Scientist: The target is a DUF7344 domain-containing protein from Halobacteriales: MDLDEVLRAISNRERRFALYYLRERGSSSVERLADVVGTWLAVEDGTAPVDVEERDRLFRALRETHLPELSELGLVDYDPGAGDVSLVPPCGVVDPLLETTAALEQARRVPPSAEAAAARNDDAL

The starting binder is a nanobody, numbered sequentially along its chain: QVQLQESGGGLVQAGGSLRLSCAASGNTVKDYDMGWYRQAPGKEREFVAAILVIGMLYYADSVKGRFTISRDNAKNTVYLQMNSLKPEDTAVYYCASDPWKYWGQGTQVTVSS

Predicted starting complex, target first:
């Protein structure tokens, strides 16, 4: 899988947040993934908790578009019949890119002030 | 079953500070998303702050720079440090978890001018 394909795959924020969750947990049902990613995107946007209609839209987008395409790229193992998805053990290119995008998501929402910088990275080493 | 118990609310003058605590049982706070919401009378519940299982921190624009969310894994507790409080911060503050499946009963914060 070449770099252009990886960058295209992760250019969508719903896909990035799905992959962040799968990197943390390894696997998920599509139902759980929709719940978590929907909540995370609402939190990132600073809005009210996601309603049933938006959660259901995200579930359909994951089931019908995002997970099939991520599976074709070899990033996840998606079983549409069982409704389960798991992360394919990472290649060296994908992990650093997702670490970088996750850091950028965080920097965009929380300025690099003393509170955020001190809490996140410097003490976690 | 997860139970969340908020504490630390009260009456404070504008410009003051409070620290809210959310003690969790039945969950490990490091393994689940944790967040704070608030609700003023007659208004919808609104987002305040969250610490996600992946380590990301989020704040509503209205509280950025004044509020800090943190957690203490040894005490299984999440905190909301609220500084430079304003009358518009007056609300019942709720702790939520997993994501937002479990809610505490809330703690009242009243900021007088």

Colleague: Every structure and binding effect we discuss is computed by a prediction model, not measured.

Scientist: In the binder's CDR2, L57 makes a backbone hydrogen bond to target Q106, and Y58 rests against target V43, E44 and R109. Is L57S/Y58W tighter, looser or the same?

Colleague: About the same, as predicted, so the starting sequence remains the working design. S57 keeps the backbone bond, which needs no particular side chain. W58 also reaches target F17 and W40, but the extra contact brings no clear gain.

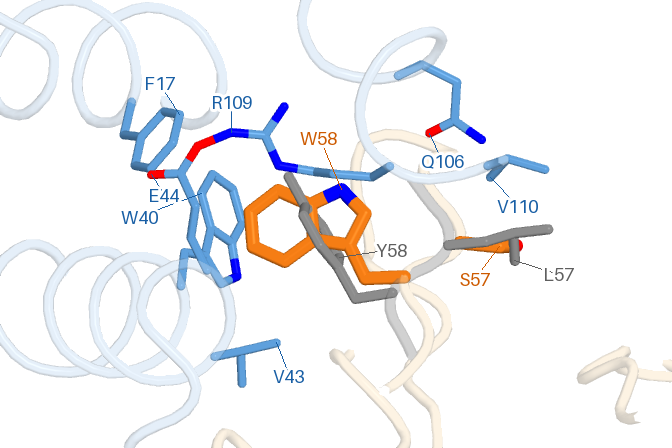
L57S/Y58W near target F17, W40, V43, E44, Q106 and R109, with old side chains gray, new ones orange and target residues blue. Only one of the repeated predictions is pictured each time, with dashes for its possible hydrogen bonds; a bond that most other predictions lack is treated as absent in the text.

Scientist: Also in CDR2, V53 touches target E24 and W40. How does V53D change binding when paired with L57Q, at the residue bonded to target Q106?

Colleague: It sharply erodes predicted binding, and the model cannot place the binder reliably. A carboxylate beside target E24 may be repelled, though the glutamine could share the blame.

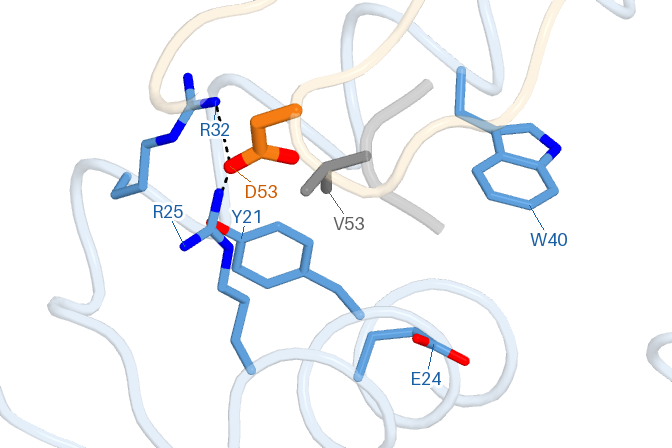
V53D near target Y21, E24, R25 and W40.

Scientist: Next door, binder I54 sits against target Y20, E24 and W40. Does I54F make a better, worse or equivalent binder?

Colleague: A far worse one in the prediction, again with no trustworthy binding mode. The rigid ring may be too bulky for the space isoleucine fills.

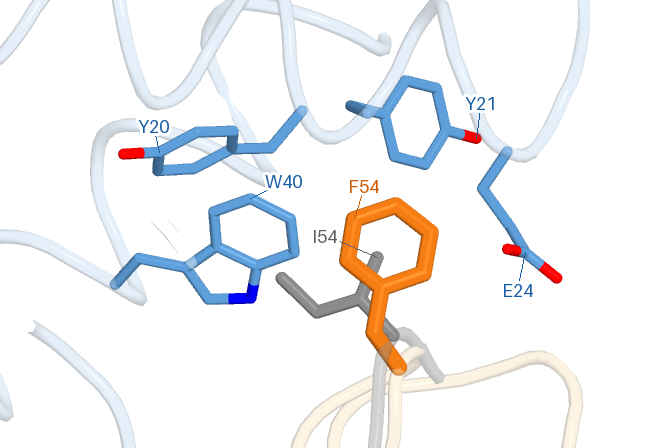
I54F near target Y20, Y21, E24 and W40.

Scientist: Binder V53 meets target E24 and W40, while M56, in the same loop, meets target Y20, A102 and E105. Does V53L/M56F hurt?

Colleague: No, it is predicted to help, and it becomes the working design. L53 additionally reaches target Y21, and F56 adds target F17 and Q106. Both plausibly cover more of the aromatic surface on these helices, but I can't credit either alone.

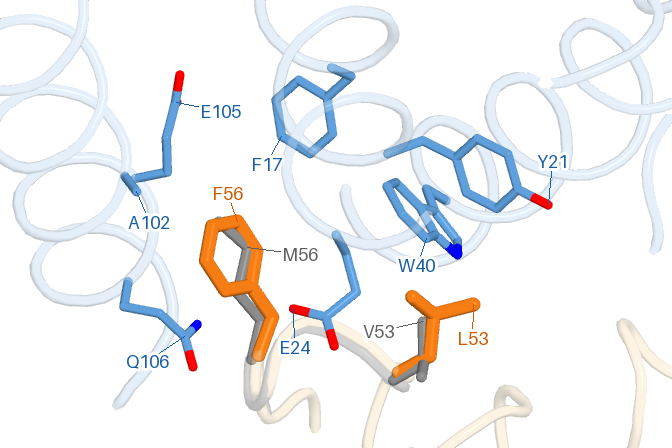
V53L/M56F near target F17, Y21, E24, W40, A102, E105 and Q106.

Scientist: D33 in CDR1 lies against target W40 and hydrogen-bonds to it. P99 in CDR3 touches target V36 and T39. What's the verdict on D33I/P99Y?

Colleague: Much looser, by the model's estimate. I33 only grazes target T39, while Y99 spreads over target R32, D35, V36 and T39. The binder shifts, and its I54 and F56 leave target Y20. Either the lost hydrogen bond or the added bulk could be responsible.

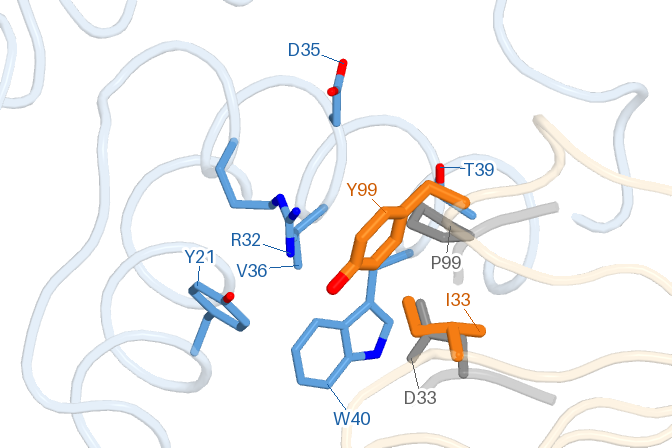
D33I/P99Y near target R32, D35, V36, T39 and W40.

Scientist: L52 in CDR2 leans on target W40. What does L52F do together with P99S, replacing the proline beside target V36 and T39?

Colleague: It leaves expected binding about as it is, so we keep neither. F52 adds target V43, S99 hydrogen-bonds to the backbone of target D35 and V36, and binder K101 forms a salt bridge with D35. These gains may be offset by costs the contacts don't reveal.

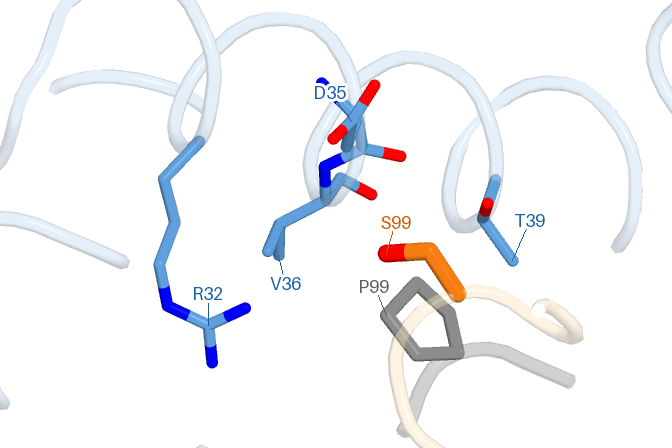
P99S near target R32, D35, V36 and T39.

Scientist: Binder I54 still contacts target Y20, E24 and W40. How would you rate I54F now that L53 and F56 flank it?

Colleague: A far worse binder, computationally. F54 touches the same residues, but binder F56 loses target F17 and E105. The ring seems to fit only at its neighbour's expense.

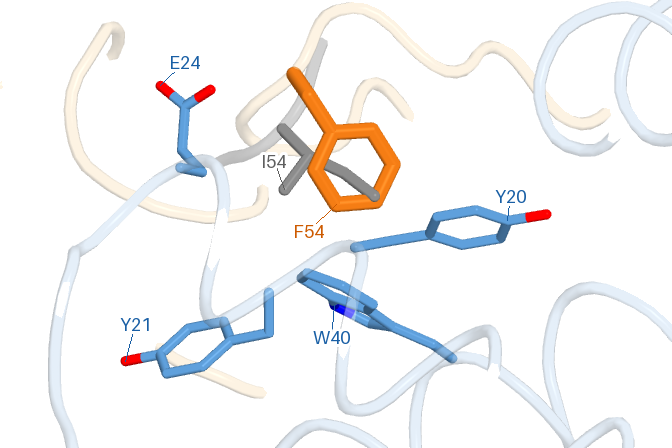
I54F near target Y20, Y21, E24 and W40.

Scientist: Does L52I, at the leucine resting on target W40, harm binding?

Colleague: Yes, the model says it does. I52 still touches W40, but binder L57 loses its backbone bond to target Q106. Isoleucine branches closer to the backbone, which may nudge the loop out of position.

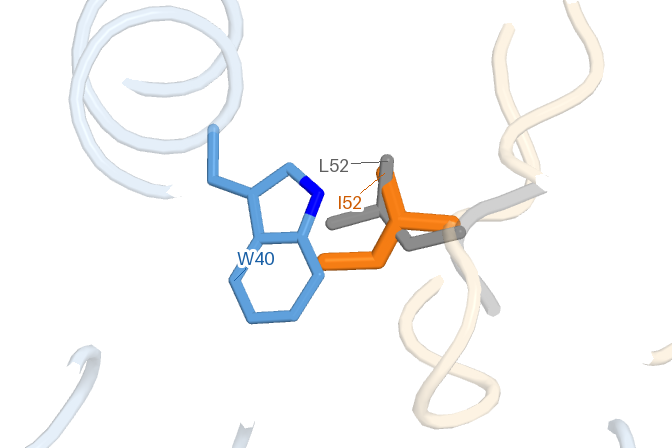
L52I beside target W40.

Scientist: Take P99A alone, at the CDR3 proline touching target V36 and T39. Tighter, looser or the same?

Colleague: Tighter in the prediction, and it joins the working design. A99 touches target D35 instead. Elsewhere, binder Y37, F47 and A50 gain contact with target P49, G46 and V43, respectively. Removing the proline ring may let that face of the nanobody settle closer.

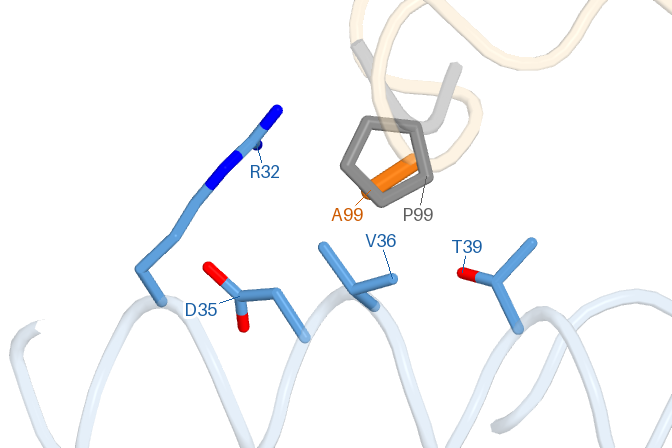
P99A near target R32, D35, V36 and T39.

Scientist: Binder F56 spans target F17, Y20, A102, E105 and Q106. How does F56V affect things?

Colleague: It severely weakens modelled binding. V56 merely brushes target Q106 and R109, the binder moves, and its I54 and L57 lose their contacts with target Y20 and Q106. Valine is probably too short to bridge the helices.

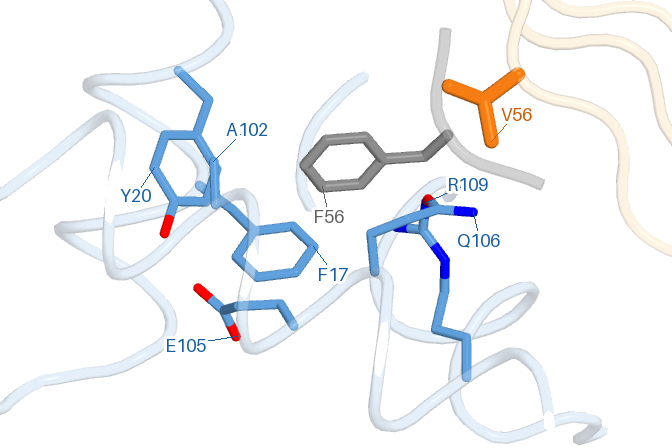
F56V near target F17, Y20, A102, E105, Q106 and R109.

Scientist: Binder L53 touches target Y21, E24 and W40, and A99 touches target D35. Is L53V/A99L better, worse or equivalent?

Colleague: Predicted to be worse. V53 gives up target Y21. L99 adds target V36 and T39, but the contacts that binder Y37, F47 and A50 gained with alanine disappear. Bulk at 99 may prop the interface open, although the shorter residue at 53 could matter too.

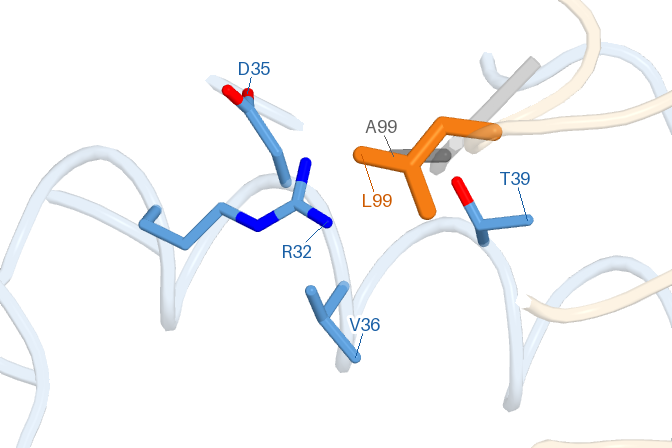
A99L near target R32, D35, V36 and T39.

Scientist: Does D33L by itself hurt, at the aspartate hydrogen-bonded to target W40?

Colleague: Yes, it hurts predicted binding badly. L33 touches target V36 instead, the binder shifts, and its D31 loses a backbone bond to target R25. Leucine is similar in size but cannot accept a hydrogen bond from tryptophan's ring NH, so that bond probably helps position the nanobody.

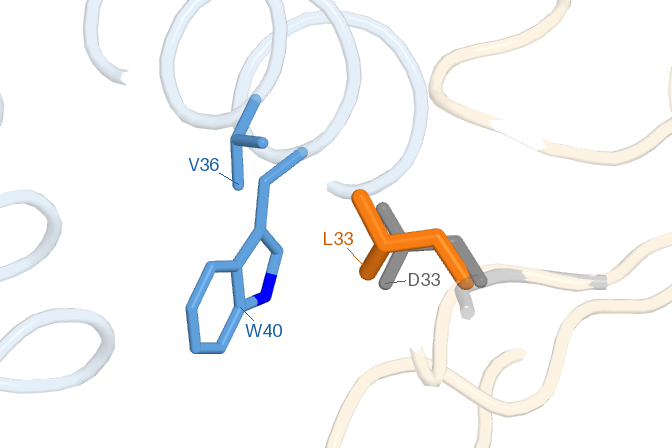
D33L near target V36 and W40.

Scientist: Binder L52 contacts target W40, while Y59, at the end of CDR2, has no consistent partner. Your verdict on L52Y/Y59F?

Colleague: Computed to be much looser. Y52 adds target V43, and F59 skims target R109 and P111, but binder F47, A50 and W103 lose contacts along target V43 to P49. Phenylalanine at 52 was tolerated in an earlier pair, so the hydroxyl may be the trouble, though this design doesn't isolate it.

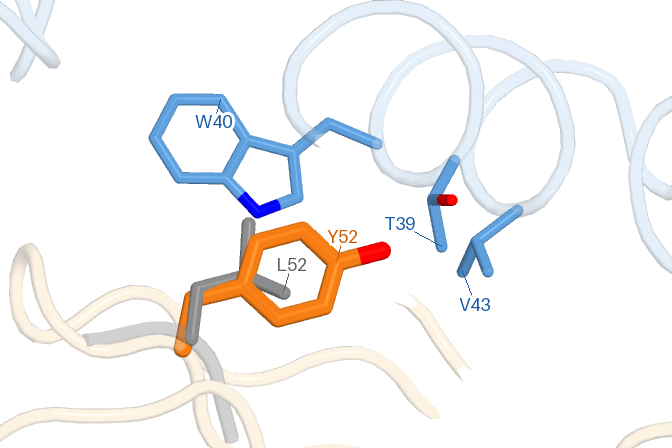
L52Y near target T39, W40 and V43.

Scientist: What does I54V do, at the isoleucine against target Y20, E24 and W40?

Colleague: It erodes binding in the model. V54 no longer reaches target Y20, and binder F56 loses target E105. With phenylalanine also faring poorly, this site appears to need something close to isoleucine's size.

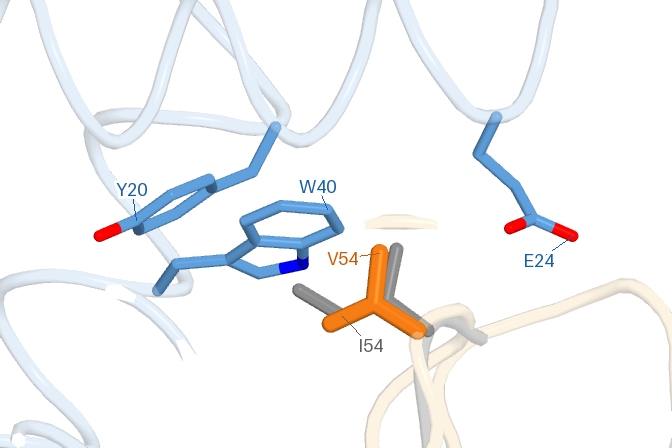
I54V near target Y20, E24 and W40.

Scientist: K101 in CDR3 forms a salt bridge with target D35 but lies near the positively charged target R32. Evaluate K101L combined with L52I, at the leucine on target W40.

Colleague: A worse binder, by prediction. L101 makes no lasting contact, so the attraction and the repulsion both go. I52 stays on W40, while binder F56 loses target Y20. L52I was already unfavourable alone, so this says little about the lysine.

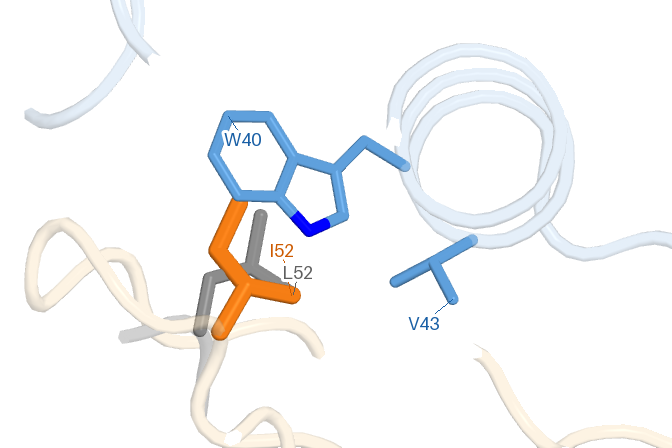
L52I near target W40 and V43.

Scientist: Binder Y59 has no regular contact, and A99 sits against target D35. Is Y59K/A99Y harmful?

Colleague: Yes, binding is expected to suffer. K59 hardly reaches target A124. Y99 trades D35 for target R32 and V36 and makes a backbone hydrogen bond to target T39. A large residue at 99 again accompanies a decline, but the lysine may contribute.

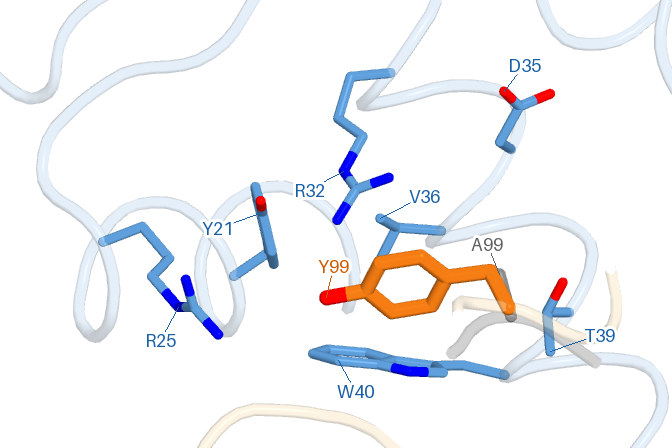
A99Y near target R32, D35, V36 and T39.

Scientist: Binder F56 covers target F17, Y20, A102, E105 and Q106. L57 bonds to Q106 through its backbone and touches target V110 and E115. Is F56M/L57I tighter, looser or the same?

Colleague: Much the same in the model, so the working design stands. M56 retains target Y20, A102 and E105, and I57 keeps only the backbone bond. Methionine seems long enough to do the essential bridging, which cautions against crediting the earlier gain to phenylalanine alone.

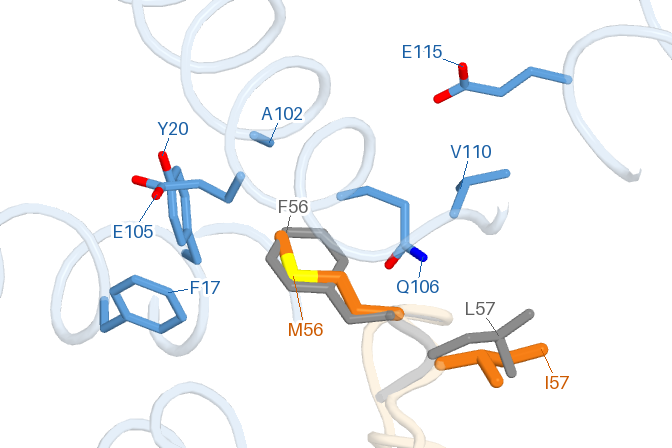
F56M/L57I near target F17, Y20, A102, E105, Q106, V110 and E115.

Scientist: And how does F56Y change binding, at that same ring between target F17, Y20, A102, E105 and Q106?

Colleague: Predicted binding falls steeply. Y56 retains only target A102 and Q106, and binder I54 loses target Y20. The site probably lacks room or a polar partner for the hydroxyl, displacing the ring.

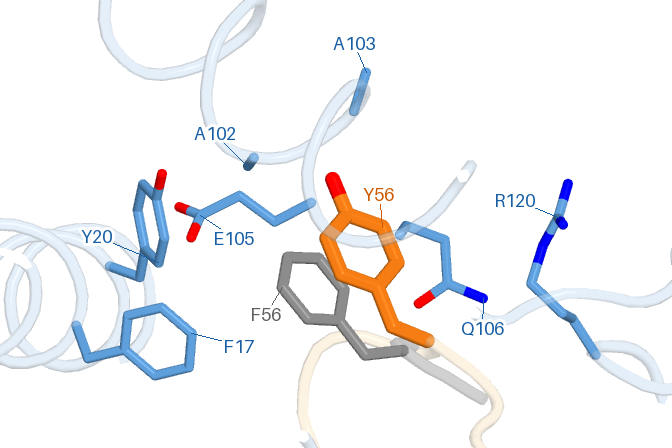
F56Y near target F17, Y20, A102, E105 and Q106.

Scientist: Binder D33 hydrogen-bonds to target W40, and I54 touches target Y20, E24 and W40. Is D33F/I54F better, worse or equivalent?

Colleague: Far worse, according to the prediction. F33 lies against target V36 and W40 without the hydrogen bond, F54 loses target E24, and the binder shifts. I54F is very damaging alone, so I can't separate the cost of D33F.

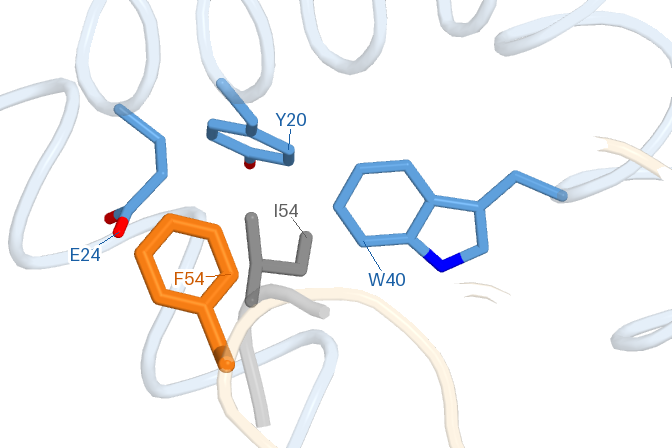
D33F/I54F near target Y20, E24 and W40.

Scientist: Which design comes out best overall?

Colleague: The one carrying V53L/M56F/P99A. It is predicted to bind far better than the start, and the model is confident in its interface: QVQLQESGGGLVQAGGSLRLSCAASGNTVKDYDMGWYRQAPGKEREFVAAILLIGFLYYADSVKGRFTISRDNAKNTVYLQMNSLKPEDTAVYYCASDAWKYWGQGTQVTVSS

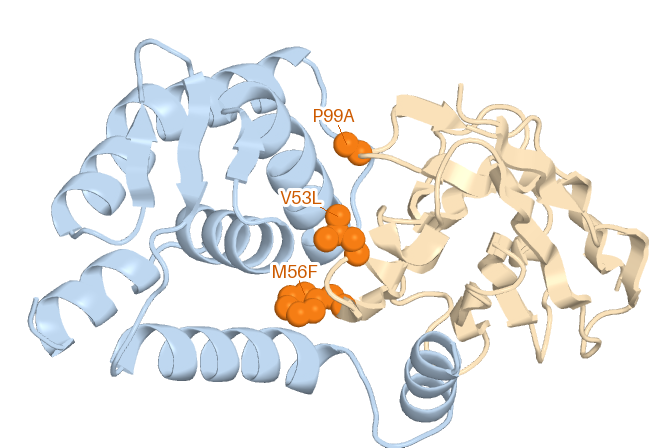
The final complex, with the target pale blue, the binder pale orange and the side chains that differ from the start as orange spheres.

Scientist: So what does this target want from a binder?

Colleague: The predictions favour a closely fitted, nonpolar CDR2 over target F17, Y20, Y21 and W40. That means leucine at binder 52 and 53, isoleucine at 54, and phenylalanine or perhaps methionine at 56. They also favour aspartate at binder 33, hydrogen-bonded to target W40, and a small alanine at 99, which appears to let the nanobody settle against target V43 to P49.

Position 57 looks more forgiving, probably because its bond to target Q106 uses the backbone, and 58 seems to accept tyrosine or tryptophan. Binder W100 rests on target T39, V43 and P49, and binder R71, D98 and K101 form salt bridges with target D122, R32 and D35, though no design tests these alone.

The predictions argue against hydrophobic replacements at 33, isoleucine at 52, valine or phenylalanine at 54, and valine or tyrosine at 56. From paired substitutions, they more tentatively discourage tyrosine at 52, a negative charge at 53 and bulk at 99. Extra contacts at one position are no reason to keep a substitution that unseats its neighbours.